Side-chain swaps in an antibody against a helix-turn-helix protein

The starting design is an antibody Fv, a pair of heavy and light variable domains, and it has no reliably predicted position on its target, a helix-turn-helix domain-containing protein from Streptosporangiaceae. All structures here, and the binding verdicts drawn from them, are computed rather than measured.

Target: MKPTNRSDRVRVRRHTCECKATIYELCAAGGLLFIRRTTRGKKLEIRETERLIAPRMEELWVRLLSGEVH

Starting design: VH: QVQLQQSGPRLVRPSQTLSLTCAISGDSANIEYDPWSWIRQSPSRGLEWLGRTSVSYRQRNDYAVSVKSRITVNPDTSRNQFTLQLNSVTPEDTALYYCAREFDLPGFGIHEFEYWGQGTLVTVSS VL: QSALTQPASVSGSPGQSITISCTGTSSDIGYYEDVSWYQQHPDKAPKVLLYEVSTRASGVSSRFSGSKSGNTASLTISGLQAEDQADYHCSSRASKYTWVFGGGTKLTVL

Here is the predicted structure of the unmutated complex.
């Protein structure tokens, strides 16, 4: 799913190292949070999760960063 | 860390309802925050995803087409558990039933059945 | 039968590489990147090896790799070891909120 953010202000609350080809961002908009993944290559690729309440998305952020997908 | 403990009868007569319960415990284990699924396994069909419940922001239940007319998955947030009800069972419903916690980030391709219960072998027989 | 097609069995000798295929349709494997692989030893629940086609789960040996082309996903195990003898299952997202599995493949290490 490609992001189409035109009118809502998005705030990046946390992010992984911008020195890497793939960057994850914990974003806030309209009182909800979402995770945005940007992958740099020949073309820029951006994907976003659904927007959820903060406690839920913050928990997913921690699990994503720990690499504990199993 | 997260533990899923299954319970329920192991023998069910044809035409009756199969009912199983999955109790969730452990650090940060909360039925409200994750999707939770029932999956079964038989020699003839292998693993078969049956359905899920997600209580989070937009509560929803989703079911496999093959069982959609007979299945209900219900969360019980007060007991931190969820249940499977499969109506009108036949011997073809004989299988090893698992509950599972999902890790799901739609849009990224990141999904797995992260933690599984111990499994409950249910036999449907007269 | 299963929504995704896997060979019923494969075999190999220690040190060899083997590949297990998983074929679906343009509506599941051909459309979604949510393709996962699970390893299952006897009397145990399945354990995730790969997700997002090729990403290894935490603690999974680099001997396990994955790919897909069109409607077919593949799991490759290099440097085959006796402990790799198990059943292997693929899965794919089949719609926004539904999943399907392959029929499973029994790997025998000779």
């Amino acid at each position: 799913m490609k992001p189409t953010n035109r009118s809502d202000r998005v705030r990046v609350r946390r992010h992984t190292c911008e020195c890497k080809a793939t960057i994850y961002e914990l974003c806030a908009a309209g009182g909800l949070l979402f995770i945005r993944r940007t992958t740099r290559g020949k073309k820029l690729e951006i994907r976003e999760t659904e927007r959820l309440i903060a406690p839920r998305m913050e928990e997913l952020w921690v699990r994503l960063l720990s690499g504990e997908v199993h | 860390q997260v533990q899923l403990q299954q319970s329920g009868p192991r023998l069910v007569r044809p035409s009756q309802t199969l009912s199983l319960t999955c109790a969730i415990s452990g650090d940060s284990a909360n039925i409200e925050y994750d999707p939770w699924s029932w999956i079964r396994q038989s020699p003839s069909r292998g693993l078969e995803w049956l359905g899920r419940t997600s209580v989070s922001y937009r509560q929803r239940n989703d079911y496999a087409v093959s069982v959609k007319s007979r299945i209900t998955v219900n969360p019980d947030t007060s007991r931190n558990q969820f249940t499977l009800q499969l109506n009108s069972v036949t011997p073809e419903d004989t299988a090893l039933y698992y509950c599972a916690r999902e890790f799901d980030l739609p849009g990224f391709g990141i999904h797995e059945f992260e933690y599984w219960g111990q499994g409950t072998l249910v036999t449907v027989s007269s | 039968q299963s929504a995704l097609t896997q060979p019923a069995s494969v075999s190999g000798s220690p040190g060899q590489s083997i590949t297990i295929s998983c074929t679906g349709t343009s509506s599941d494997i051909g459309y979604y990147e949510d393709v996962s692989w699970y390893q299952q030893h006897p009397d145990k629940a399945p354990k995730v090896l790969l997700y997002e086609v090729s990403t290894r789960a935490s603690g999974v040996s680099s001997r396990f790799s994955g790919s897909k082309s069109g409607n077919t996903a593949s799991l490759t195990i290099s440097g085959l070891q006796a402990e790799d003898q198990a059943d292997y299952h693929c899965s794919s997202r089949a719609s926004k909120y539904t999943w399907v599995f392959g029929g499973g493949t029994k790997l025998t290490v000779l």

Numbering runs sequentially along each chain, not by an antibody scheme. Each mutant is made from, and compared with, the current lead, initially the starting design.

Problem: Would ordering light Tyr97→Lys give me a better binder? Without a settled pose, this CDR-L3 tyrosine's contacts are unknown.

Solution: No, an equivalent binder is predicted, so the start stays. The lysine finds no lasting partner on the target.

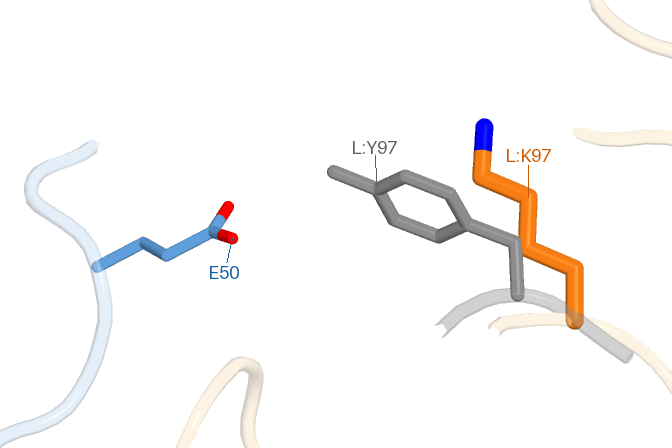
Light Tyr97→Lys near target Glu50, with the old side chain gray, the new one orange and the target blue. Here and below, any dashes link polar atoms that lie close in one sampled model; the text counts only contacts that most of the models share.

Problem: Is heavy Ser56→Glu tolerated without loss of affinity? This CDR-H2 serine's contacts are equally uncertain.

Solution: Yes, and predicted affinity even improves, making this the current lead. The glutamate forms a salt bridge with Arg56 on a target helix, which probably helps anchor the antibody.

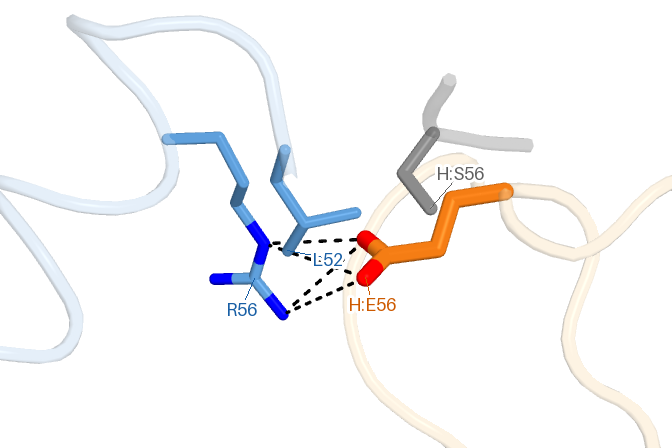
Heavy Ser56→Glu with target Leu52 and Arg56.

Problem: Does heavy Ser54→Tyr damage the interface? This serine, also in CDR-H2, makes no consistent target contact.

Solution: Yes, predicted binding suffers. The tyrosine makes none either. Heavy Tyr57 gains a hydrogen bond to target Glu50, and light Tyr51 loses one to the backbone of target Gly67, but these changes don't clearly explain the decline.

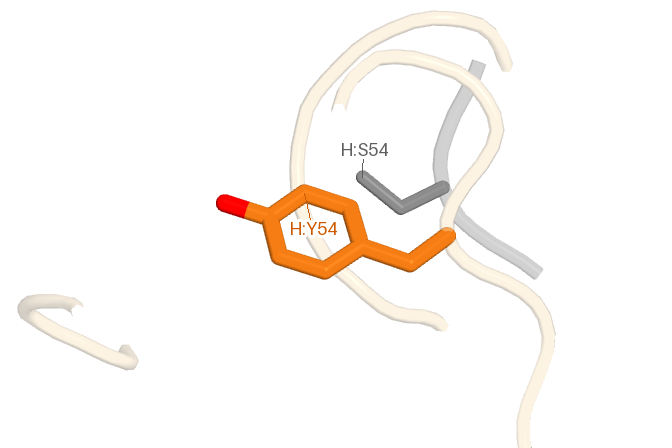
Heavy Ser54→Tyr, with no target residue close enough to draw.

Problem: Is heavy Glu56→Gly beneficial, detrimental or neutral? The glutamate pairs with target Arg56.

Solution: Detrimental, by prediction. The antibody can no longer be placed with confidence. Glycine, like the original serine, offers no negative charge, which supports the idea of the salt bridge as an anchor.

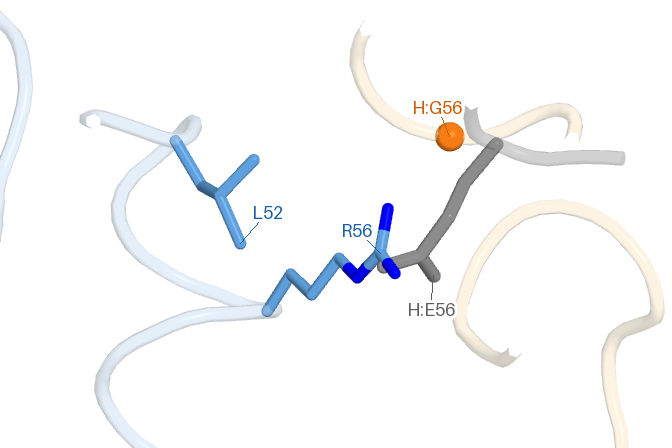
Heavy Glu56→Gly with target Leu52 and Arg56.

Problem: Is heavy Glu114→Arg worth pursuing for binding? This CDR-H3 glutamate forms a salt bridge with target Arg63.

Solution: No, it is predicted to bind worse, and the pose becomes uncertain. Reversing the charge probably turns attraction to that arginine into repulsion.

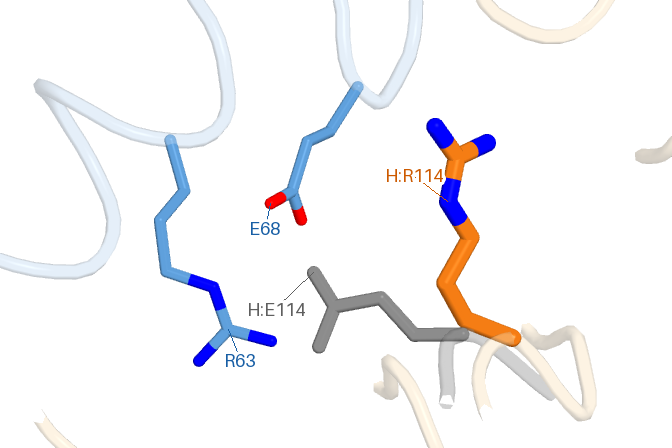
Heavy Glu114→Arg with target Arg63 and Glu68.

Problem: Would heavy Phe103→Tyr give me a better binder than I have now? This CDR-H3 ring rests against Leu60, Arg63 and Leu64 on the target helix.

Solution: No, a worse one is expected. Tyrosine stays against target Leu60 and Arg63 and hydrogen-bonds to the Leu60 backbone, but both it and heavy Leu105 lose touch with target Leu64. A hydroxyl may be unwelcome in this greasy patch, since burying it means stripping away water.

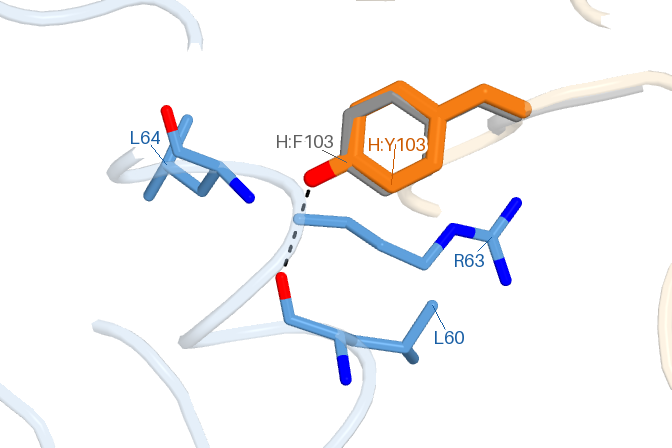
Heavy Phe103→Tyr with target Leu60, Arg63 and Leu64.

Problem: Is light Tyr32→Leu tolerated without loss of affinity? The backbone of this CDR-L1 residue hydrogen-bonds to target Arg47.

Solution: Yes, with computed affinity about unchanged, and the current lead stays. Leucine holds no steady contact, suggesting that the hydrogen bond contributes little.

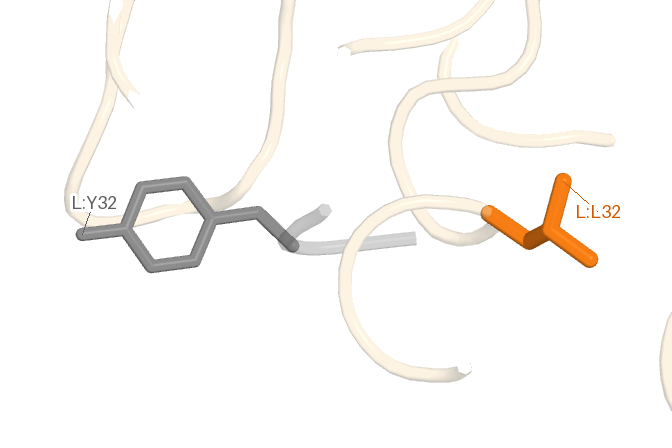
Light Tyr32→Leu, with the old binder overlaid on the new pose and no target residue near enough to draw.

Problem: Can you tell me whether heavy Phe103→Arg damages the interface? The ring being swapped lies on target Leu60, Arg63 and Leu64.

Solution: Yes, modelled binding suffers. The pose shifts, with arginine hydrogen-bonding to the backbones of target Gly67 and Glu68 and leaning on Glu68 and Val69. Heavy Leu105 and Pro106 find new contacts, but heavy Glu114 loses its bridge to target Arg63. A positive charge probably fits poorly among leucines and beside another arginine.

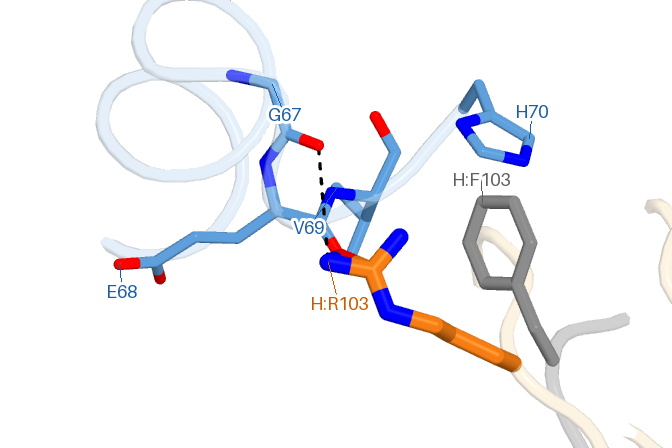
Heavy Phe103→Arg with target Gly67, Glu68, Val69 and His70, the old binder overlaid on the new pose.

Problem: Which label fits heavy Phe108→Asp: beneficial, detrimental or neutral? This CDR-H3 ring nestles against Tyr24, Ile35, Arg37, Arg47 and Glu48 on the target's strands, and the adjoining Thr49.

Solution: Detrimental, in the prediction, and no dependable pose remains. Even with arginines nearby, a small, charged aspartate apparently cannot replace the ring's broad packing surface.

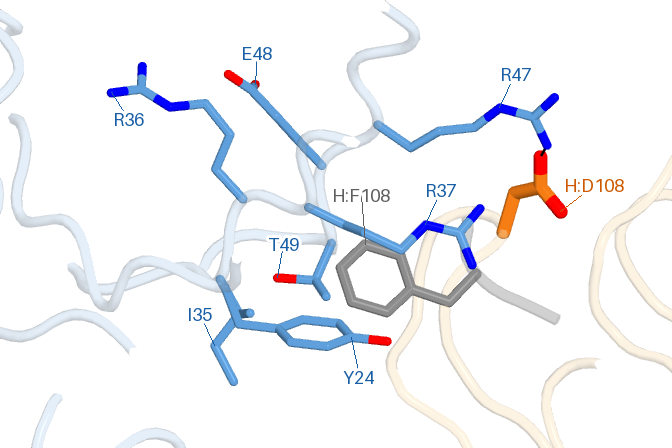
Heavy Phe108→Asp with target residues including Tyr24, Ile35, Arg37, Arg47, Glu48 and Thr49.

Problem: Is the heavy Glu102→Gln mutant worth pursuing? This CDR-H3 glutamate only grazes target Arg63.

Solution: No, it is expected to bind worse. Glutamine grazes the same residue. Light Glu52 gains a hydrogen bond to target Tyr24, and light Thr55 meets target Gly67 as light Tyr51 loses its bond there. The contacts give no clear cause, though the lost negative charge may matter near an arginine.

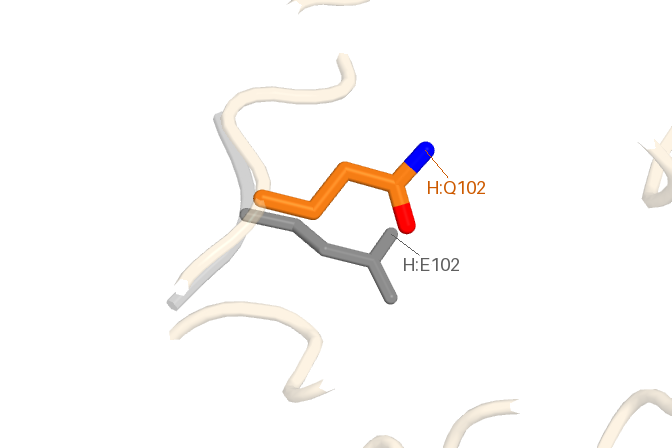
Heavy Glu102→Gln, with no target residue within drawing range.

Problem: Would ordering light Ala57→Val give me a better binder? This CDR-L2 alanine just brushes target Gly67.

Solution: No, the prediction is an equivalent binder, so alanine stays. Valine likewise only brushes that glycine. Light Tyr51 again loses its hydrogen bond to target Gly67, suggesting that this bond is dispensable.

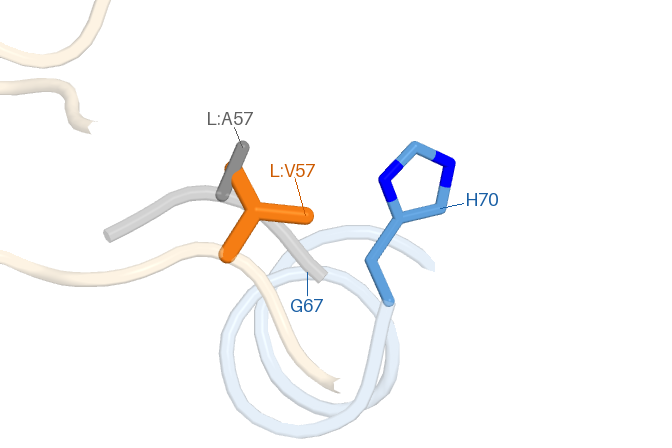
Light Ala57→Val with target Gly67 and His70.

Problem: Is light Tyr51→Arg tolerated without loss of affinity? This framework tyrosine hydrogen-bonds to the target's Gly67 backbone and to Glu68, which it also lies against.

Solution: Yes, and modelled affinity even improves, so this becomes the current lead. Arginine hydrogen-bonds to the backbone of target Leu64, while light Ser58 settles against target Ser66. A long, positive hydrogen-bond donor plausibly suits the exposed carbonyls near the end of a helix.

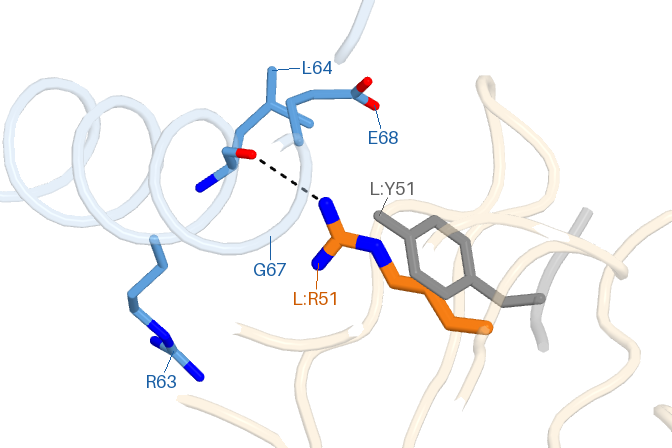
Light Tyr51→Arg with target Arg63, Leu64, Gly67 and Glu68.

Problem: Does heavy Arg101→Asp damage the interface? This CDR-H3 arginine sits close to the like charge of target Arg63.

Solution: Yes, binding is predicted to suffer. Aspartate finds no stable partner, and the pose moves. Heavy Glu56 and Pro106 pick up target Leu52 and Glu50, respectively, while light Arg51 and Ser58 lose their new contacts. The arginine may support the loop's placement in a way that outweighs any repulsion.

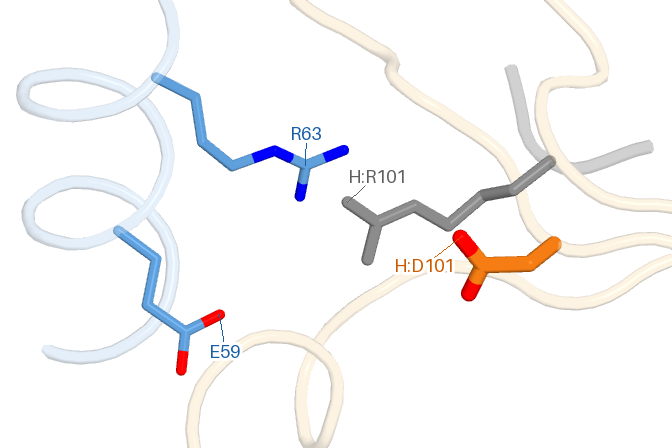
Heavy Arg101→Asp with target Glu59 and Arg63.

Problem: Is light Ala57→Leu beneficial, detrimental or neutral? In the current lead, this alanine has no persistent target contact.

Solution: Beneficial, as computed, and the swap is carried forward. Leucine presses against target Ser66. Heavy Arg101 gains a salt bridge to target Glu59, heavy Ile110 meets target Tyr24, and light Arg51 adds a hydrogen bond to the target's Arg63 backbone. Leucine may reach where alanine and valine cannot, although valine was tried before light Arg51 was present.

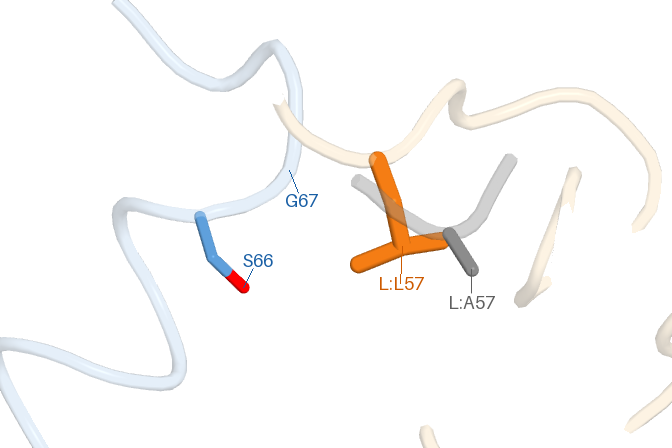
Light Ala57→Leu with target Ser66 and Gly67.

Problem: Is heavy Phe103→Tyr worth pursuing with these light-chain swaps in place? The ring still contacts target Leu60, Arg63 and Leu64.

Solution: No, it is again predicted to bind worse. Tyrosine keeps that packing and hydrogen-bonds to the backbones of both leucines. Light Arg51 trades its bond to target Arg63 for a salt bridge with target Glu68, and heavy Arg101 loses its bridge to target Glu59. Accommodating the hydroxyl seems to cost more than its hydrogen bonds repay.

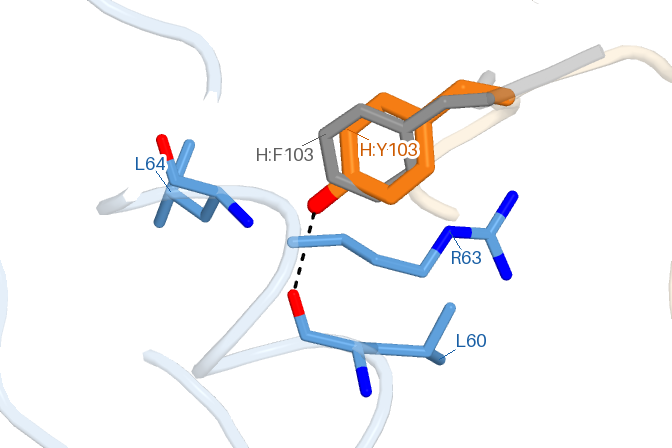
Heavy Phe103→Tyr beside target Leu60, Arg63 and Leu64.

Problem: Would ordering heavy Glu102→Tyr give me a better binder? The glutamate's backbone now hydrogen-bonds to target Arg63.

Solution: No, a far worse binder is predicted. Tyrosine hardly reaches that arginine, and the pose shifts. Heavy Pro106 gains contacts with target Thr49 and Glu50, but heavy Phe103 leaves target Leu60, heavy Phe108 leaves target Tyr24, and heavy Arg101 loses its salt bridge. Given the glutamine result, the missing charge probably hurts, with added bulk compounding the damage.

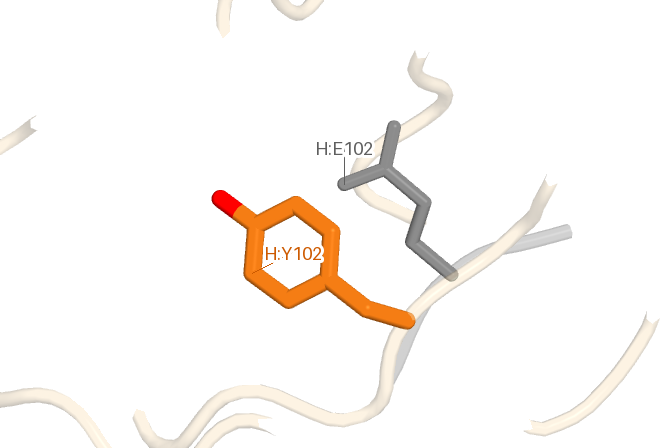
Heavy Glu102→Tyr, with no target residue close enough to show.

The best design overall carries heavy Ser56→Glu / light Tyr51→Arg / light Ala57→Leu. It is predicted to bind far better than the start, with a confidently modelled interface.

Final design: VH: QVQLQQSGPRLVRPSQTLSLTCAISGDSANIEYDPWSWIRQSPSRGLEWLGRTSVEYRQRNDYAVSVKSRITVNPDTSRNQFTLQLNSVTPEDTALYYCAREFDLPGFGIHEFEYWGQGTLVTVSS VL: QSALTQPASVSGSPGQSITISCTGTSSDIGYYEDVSWYQQHPDKAPKVLLREVSTRLSGVSSRFSGSKSGNTASLTISGLQAEDQADYHCSSRASKYTWVFGGGTKLTVL

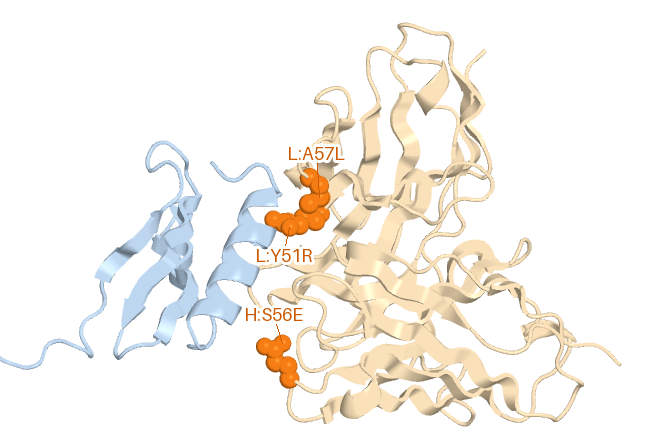
The whole final complex, with the target pale blue, the binder pale orange and the side chains that differ from the start as orange spheres.

So what does this target want? The predictions favor acidic side chains facing its helical arginines: heavy Glu56 pairs with target Arg56, heavy Glu114 with target Arg63, and heavy Asp34 with both. They also favor nonpolar rings in CDR-H3, with heavy Phe103 on the target's Leu60 and Leu64 patch and heavy Phe108 across the strands around target Tyr24 and Arg37. On the light chain, they favor Arg51 donating hydrogen bonds to the helix backbone and Leu57 reaching target Ser66.

The swaps to avoid, by these predictions, put polar groups on or in place of those rings, or remove the negative charge at heavy 56, 102 or 114. Heavy Ser54 does better than a bulky tyrosine, and heavy Arg101 is worth keeping despite its positive neighbor, since it ends up paired with target Glu59.